Researcher: The surface this binder covers is a helix, a strand and some neighbouring residues on an endonuclease domain-containing protein from Qipengyuania. The design is an 89-residue minibinder.

Target sequence: MITGPRDTVKRARQLRSEMSVPERILWRHLRGRPRGLKFRRQHPAGAYIIDFYCARLRLAIEVDGWAHDSAETIKRDQAKSAFLRSQGIATTRIPAAAVMDDIEATITRLLDICDARASDLPEQ

Starting binder: MEELKELSEKYDVSFYLFRDGTLLVIIYNKKGEKLEVRKLKVPLDEPFTEVRFKAKVEGKEVLVVVRVLSRFASSGTPFKDDNAKVYEL

Predicted starting complex, target first:
Amino acid sequence: MITGPRDTVKRARQLRSEMSVPERILWRHLRGRPRGLKFRRQHPAGAYIIDFYCARLRLAIEVDGWAHDSAETIKRDQAKSAFLRSQGIATTRIPAAAVMDDIEATITRLLDICDARASDLPEQ
Amino acid sequence: MEELKELSEKYDVSFYLFRDGTLLVIIYNKKGEKLEVRKLKVPLDEPFTEVRFKAKVEGKEVLVVVRVLSRFASSGTPFKDDNAKVYEL
Repeated sequence: MITGPRDTVKRARQLRSEMSVPERILWRHLRGRPRGLKFRRQHPAGAYIIDFYCARLRLAIEVDGWAHDSAETIKRDQAKSAFLRSQGIATTRIPAAAVMDDIEATITRLLDICDARASDLPEQ
Repeated sequence: MEELKELSEKYDVSFYLFRDGTLLVIIYNKKGEKLEVRKLKVPLDEPFTEVRFKAKVEGKEVLVVVRVLSRFASSGTPFKDDNAKVYEL
């Protein structure tokens, strides 16, 4: 299981109490272990914090903000994805609007990505 | 695409880029039902690739356009509405 430095672990605990509305809605469904998959919220990984992480699939799920991303945010997101990829972790990003508009459809789409990820995992 | 009618409010699109460059694209109606499942090859040595293909969904011929960050594909996928669009032909 990937984890991060002590400071990042402390920050992840704090962020769990400060989740946004779309993150709370998504977590409500993910905590129920859909298709038996266990998700962790605000999971530390190196210097980064993953919104939701499934260790069995090595899959990070990031909820994109409601507003437009800045150039600085885009660069940080690219660096985060590159780091996670270097650790063998796939990333999927879900628009906050999709969560707010239709959580059931969003979960369906996410689980299809989970199925694809399961078949894309490297052998031991 | 200038004159094509965008159908993004009628359909959702998901995609996943496999480590071998296979791009899985799934088209759904708004009820979450799968209408089309397509696999395409994407070059992984480019930083970004735009993929276009025709499909027939609900009796309509459509053009699907997907934009992927192909050099980040190995185990990562973007899941953003702006990266995949459906147009009526």

How do the two meet?

Modeller: Every structure and binding effect here is computed, not measured. The binder's first two strands lie against the target helix running from R109 to D120. Farther along the binder, F72 rests on the target's R85, and F79 lies among its T92, I94, R109 and I113. Each mutant is compared with the parent sequence, the best design up to that point.

Researcher: Is F18I expected to be affinity-enhancing or affinity-reducing?

Modeller: Expected to be strongly reducing. F18, on the binder's first strand, lies against the target's A116 and D120. With isoleucine, no reliable bound arrangement emerges. A broad ring probably covers the helix beside the small alanine in a way that a shorter, branched side chain cannot.

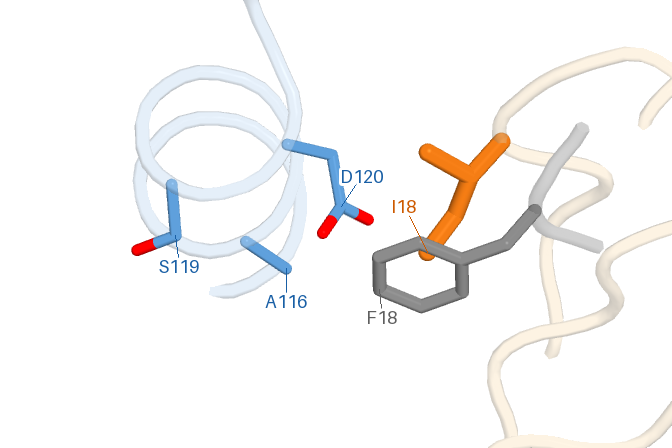
F18I near the target's A116, S119 and D120, with the old side chain in gray, the new one in orange and target residues in blue. Throughout, dashed lines are the polar contacts of just the one model drawn; the description keeps to bonds found in a majority of the models.

Researcher: Could S75H cost the binder some of its grip on the target?

Modeller: No, the predicted grip stays about as before. This loop serine only grazes the target's R85, A90 and T91, and histidine likewise brushes R85 and A90. The ring seems to fit without finding a useful partner, so serine stays.

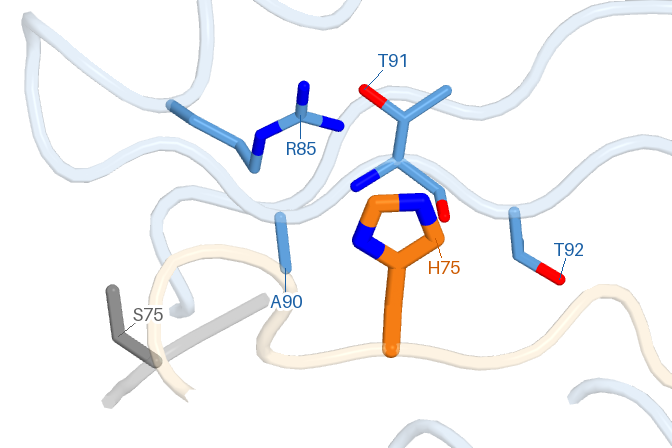
S75H near the target's R85, A90, T91 and T92, with the old binder laid onto the new pose.

Researcher: I only have budget for variants that improve binding. Does Y28I qualify?

Modeller: It doesn't; predicted binding falls sharply. Y28, on the binder's second strand, rests against the target's R109 and hydrogen-bonds to D112. Isoleucine offers neither a flat face for the arginine nor a donor for the carboxylate, and the mutant has no dependable pose. This substitution alone cannot tell us which loss matters more.

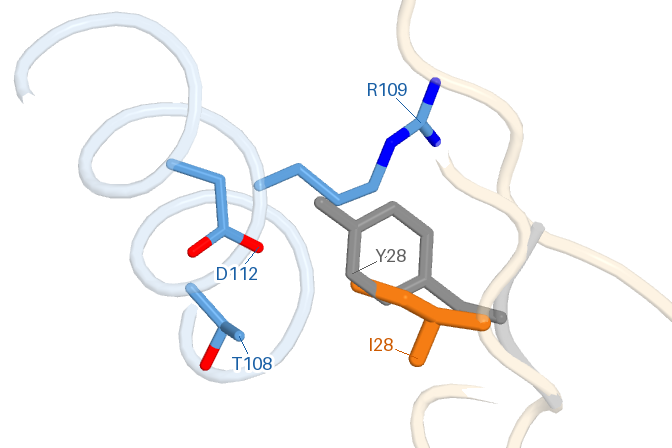
Y28I near the target's T108, R109 and D112, with the mutant laid onto the earlier design's pose.

Researcher: Could you give me your best estimate of whether L24F strengthens, weakens or preserves binding?

Modeller: Weakens it greatly, by this estimate. L24, also on the second strand, just reaches the target's A116. Phenylalanine presses against that alanine, but the binder shifts, and its R71 picks up a backbone hydrogen bond with the target's R85. I infer that the extra bulk displaces a better arrangement.

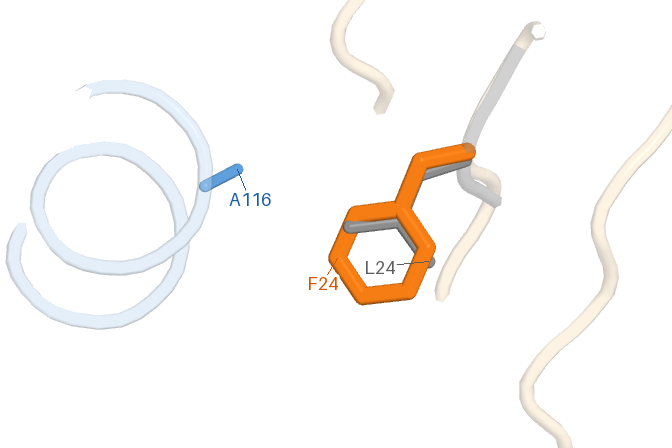
L24F beside the target's A116.

Researcher: Would you expect Y16F to enhance or reduce affinity?

Modeller: To reduce it, by a large margin. Y16, on the first strand, sits against the target's I113, A116, R117 and D120, and hydrogen-bonds to D120. Phenylalanine keeps only the I113 contact. The pose moves, and the binder's R19 loses its salt bridge to D120 and its hydrogen bond to that residue's backbone. Since only a hydroxyl is removed, that group appears to hold this end of the interface in register.

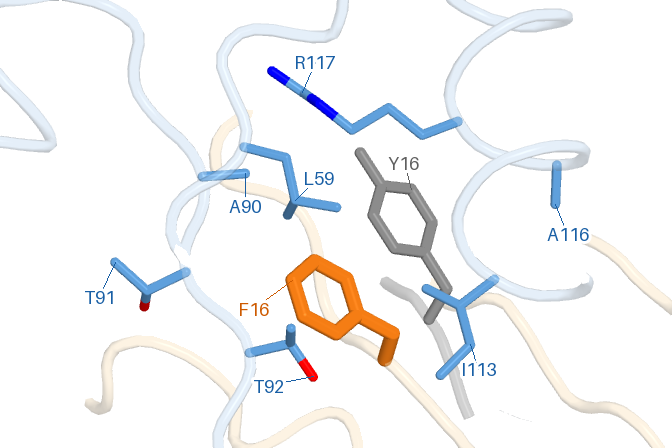
Y16F with the target's L59, A90, T91, T92, I113, A116 and R117.

Researcher: Could S74G cost the binder any grip?

Modeller: No, the modelled grip tightens. The loop serine has only a glancing contact with the target's D120, whereas glycine makes a backbone hydrogen bond to R117. The binder's S75 now settles against R85 and pairs backbone to backbone with T91, and its F79 reaches L110. Glycine allows backbone angles that other residues disfavor, which may let the loop fit more closely. S74G joins the parent sequence.

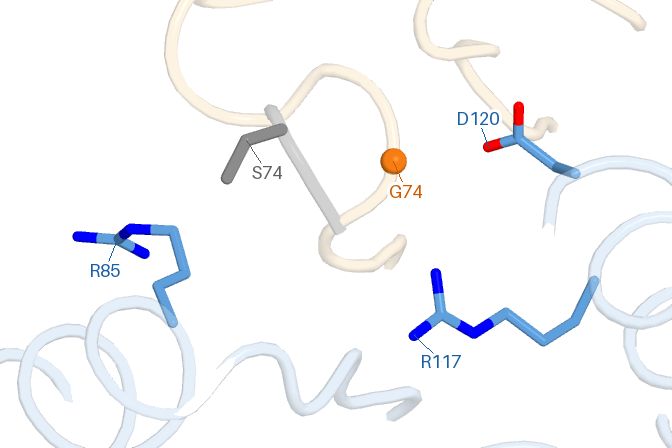
S74G with the target's R85, R117 and D120.

Researcher: Does Y28F qualify for my budget?

Modeller: It doesn't; computed binding drops steeply. The binder's tyrosine still lies on the target's R109 and bonds to D112 in the parent sequence, but phenylalanine yields no trustworthy pose. The ring is retained, which points to the hydroxyl and its bond with D112 as the missing piece.

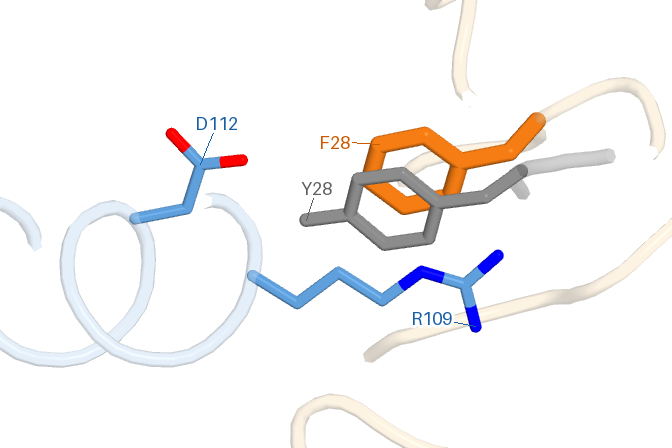
Y28F beside the target's R109 and D112.

Researcher: What is your best estimate for K31R: does it strengthen, weaken or preserve binding?

Modeller: Roughly preserves it, by this estimate. K31 is in a binder loop that skims the target's D102 and A105, and arginine does the same. Both are long and positively charged, and neither engages firmly, so the parent sequence keeps its lysine.

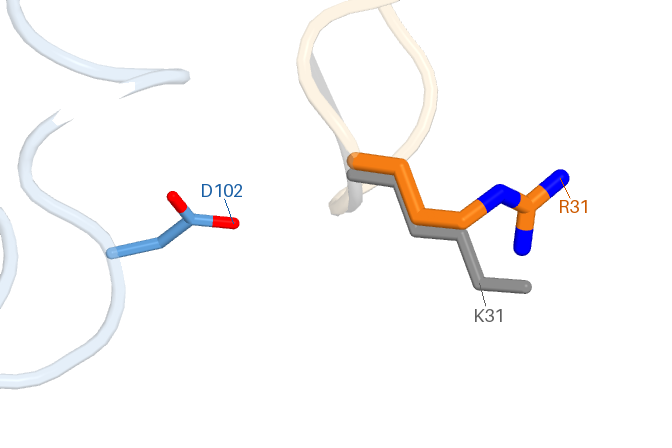
K31R near the target's D102.

Researcher: Is D81E expected to be enhancing or reducing?

Modeller: Expected to be neither. In the starting design, the binder's D81 forms a salt bridge with the target's R109, but in the current parent sequence this loop residue has no persistent contact. Glutamate keeps the charge and adds reach, yet finds no steady partner either. Aspartate stays.

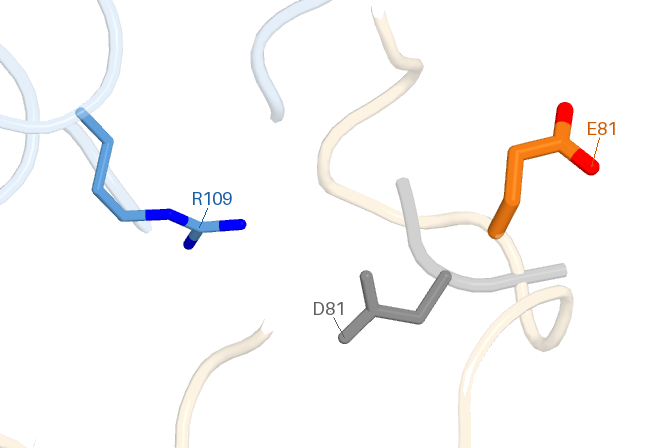
D81E near the target's R109.

Researcher: Might Y28D cost the binder some of its hold?

Modeller: Yes, the predicted hold loosens greatly. Aspartate keeps contact with the target's R109 and even forms a salt bridge with it, but tyrosine's hydrogen bond to D112 is gone. Backbone hydrogen bonds from the binder's V13 to R109 and from its T77 to T91 also disappear. The new ion pair apparently cannot replace the tyrosine, and a negative charge near D112 may add repulsion.

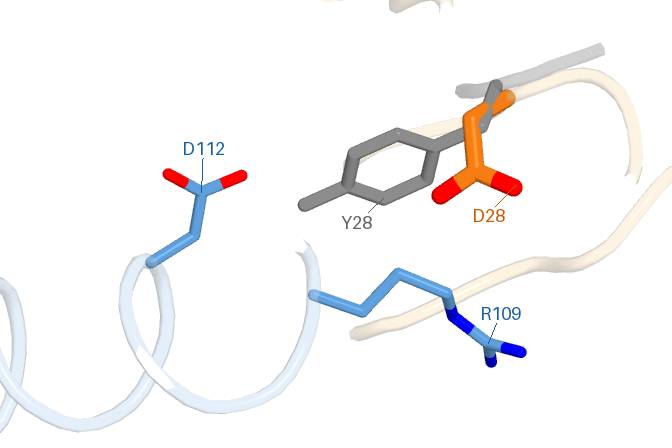
Y28D beside the target's R109 and D112.

Researcher: If I only pay for improved binding, does Y16D qualify?

Modeller: It doesn't; modelled binding goes far down. In this parent sequence, the binder's Y16 hydrogen-bonds to both R117 and D120 while covering the target helix around I113 and A116. With aspartate, no convincing complex forms. It could in principle pair with R117, but it lacks the ring's reach and surface, and would bring like charge toward D120.

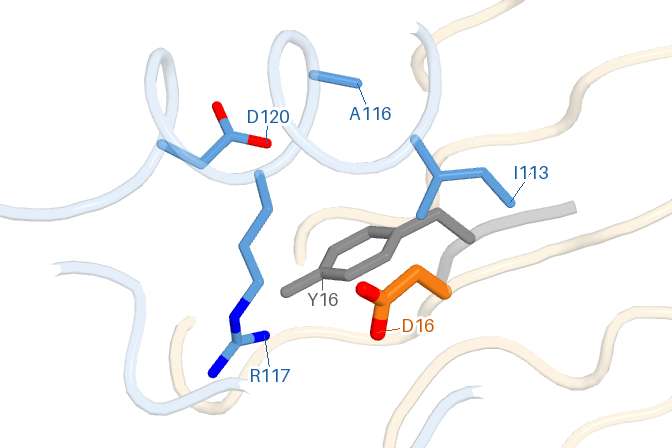
Y16D with the target's I113, A116, R117 and D120.

Researcher: By your estimate, does Y16L strengthen, weaken or preserve binding?

Modeller: Weakens it severely, by this estimate. Leucine keeps the nonpolar contacts with the target's I113 and A116 but gives up R117 and D120. The binder's T77 and F79 gain contact with I113, while its R19 stops resting on D120 and its I26 leaves D112. As with phenylalanine, hydrophobic contact seems insufficient without the polar tip.

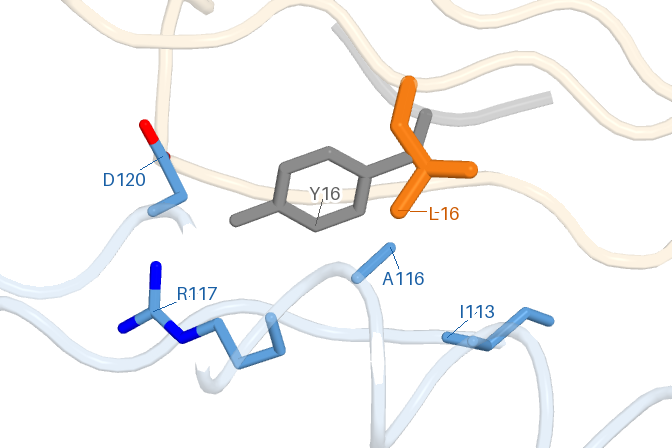
Y16L with the target's I113, A116, R117 and D120.

Researcher: Should I expect R71Q to raise or lower affinity?

Modeller: Neither; the prediction is about level. The binder's loop residue R71 is close to the target's R85, positive beside positive. Glutamine removes that pairing and makes only light contact with R85. The repulsion may be mild, perhaps because water screens it. The substitution is not carried forward.

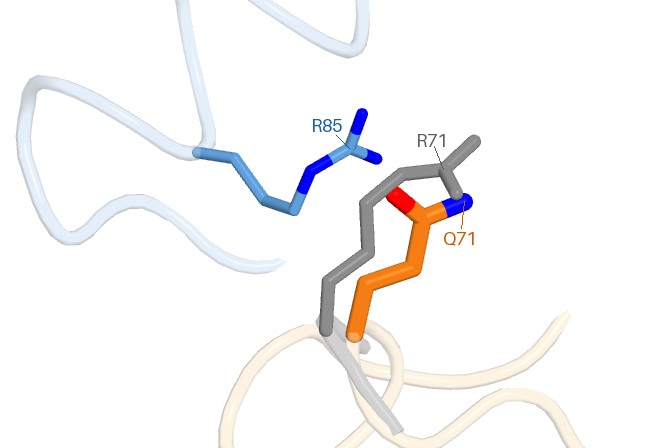
R71Q near the target's R85.

Researcher: Could P78S cost the binder some grip?

Modeller: No, the computed grip tightens. P78, on the binder's sixth strand, lightly touches the target's T92 and R93, and serine is just as slight against T92 and I113. The larger changes are in its neighbours: S75 now packs against the target's A90, T77 against T92, and F79 against I113. Meanwhile, S75 and T77 lose their backbone pairing with T91, and V13 loses its backbone bond to R109. Removing proline's constraint plausibly lets the segment trade those bonds for a closer fit. The parent sequence now carries both S74G and P78S.

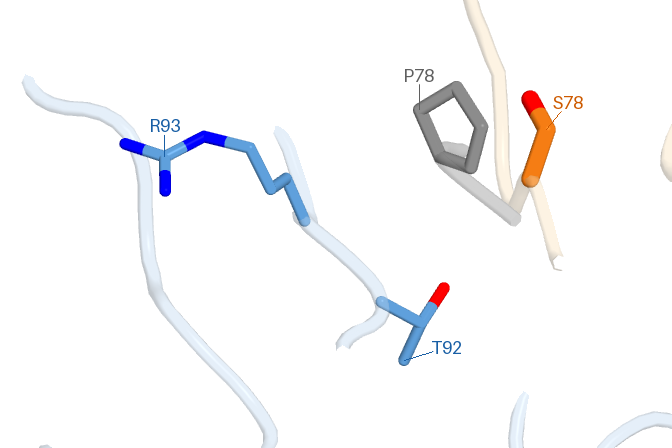
P78S near the target's T92 and R93.

Researcher: On this new parent sequence, does Y28F earn a place in my budget?

Modeller: It doesn't; predicted binding goes down a long way. Here phenylalanine does have a pose, and its ring lies on the target's R109 as tyrosine's does. The hydrogen bond to D112 is absent, and a new contact between the binder's T77 and the target's I113 does not compensate. This is the clearest sign that the hydroxyl matters in its own right.

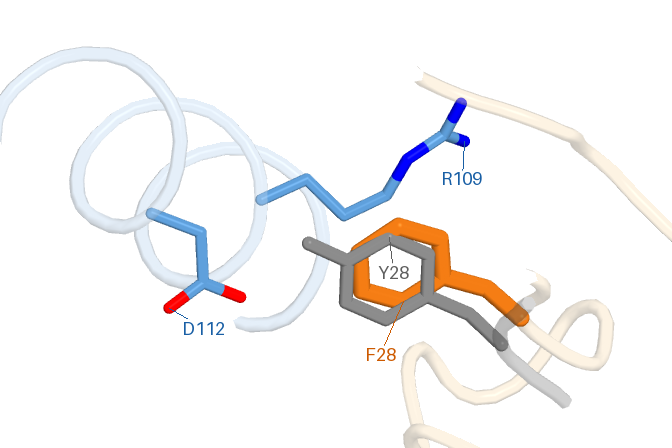
Y28F in the updated parent sequence, beside the target's R109 and D112.

Researcher: And your best estimate for K31L: stronger, weaker or preserved binding?

Modeller: Weaker, by this estimate. Leucine skims the target's D102 and A105 just as lysine does, and the binder's T77 gains contact with I113, so the contacts do not explain the decline. Since arginine is tolerated here, a positive charge near D102, or simply a polar residue in this loop, may be helpful.

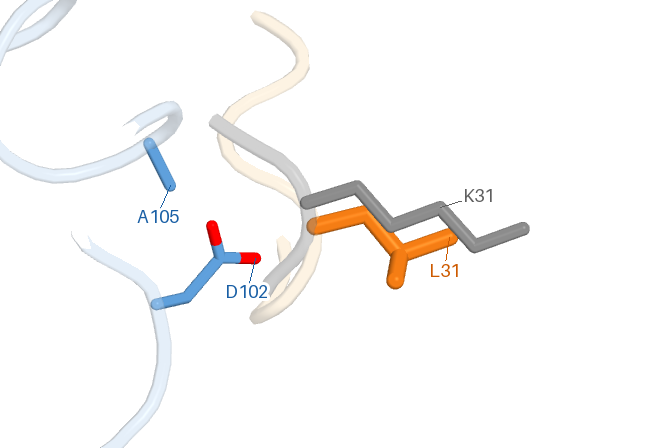
K31L near the target's D102 and A105.

Researcher: With both loop-region substitutions in place, is Y16D expected to enhance or reduce affinity?

Modeller: Expected to reduce it heavily. The binder's Y16 now lies against the target's A116, R117 and D120, still hydrogen-bonding to the charged pair. Aspartate again leaves no credible pose. The better fit around positions 74 to 79 does not appear to make this tyrosine dispensable.

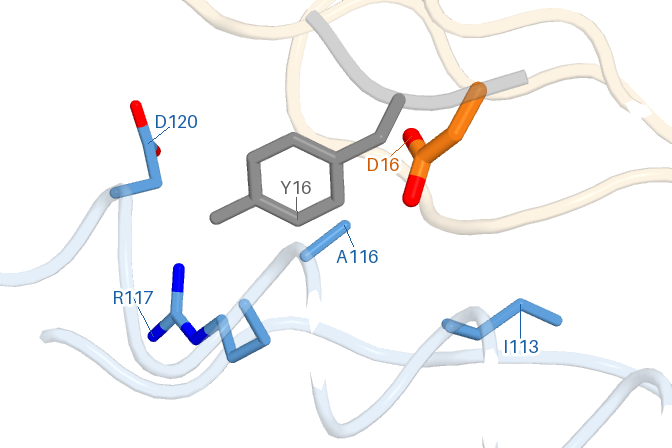
Y16D in the updated parent sequence, with the target's I113, A116, R117 and D120.

Researcher: Which design comes out best overall?

Modeller: The one with S74G and P78S. It is predicted to bind far better than the starting design, and its interface is modelled with confidence.

Final binder: MEELKELSEKYDVSFYLFRDGTLLVIIYNKKGEKLEVRKLKVPLDEPFTEVRFKAKVEGKEVLVVVRVLSRFAGSGTSFKDDNAKVYEL

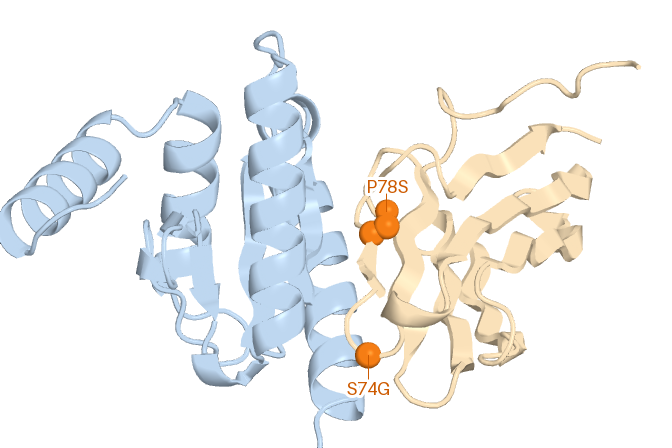
The whole final complex, with the target in pale blue, the binder in pale orange and the side chains that differ from the start as orange spheres.

Researcher: What does this target want from a binder?

Modeller: The predictions favor aromatic side chains against its helix, with polar tips where they meet its charges. That means tyrosine at binder position 16, bonding to the target's R117 and D120, tyrosine at 28, lying on R109 and bonding to D112, and phenylalanine at 18 over A116 and D120.

Around these, the binder's D12, R19 and K34 form salt bridges with R109, D120 and D112 respectively, and its F79 nestles among I94, P95, T106, R109, L110 and I113. Those positions are not varied here, so their value is inferred from contacts alone.

The predictions also favor glycine at binder position 74 and serine over proline at 78, apparently letting that segment settle onto the target. Lysine or arginine suits 31, while the substitutions at 71, 75 and 81 make little difference. They disfavor removing either tyrosine hydroxyl, putting aliphatic or acidic residues in place of those tyrosines, isoleucine at 18, added bulk at 24 and leucine at 31. A new contact or salt bridge is a poor trade when it costs the bonds that seem to position the binder on the helix.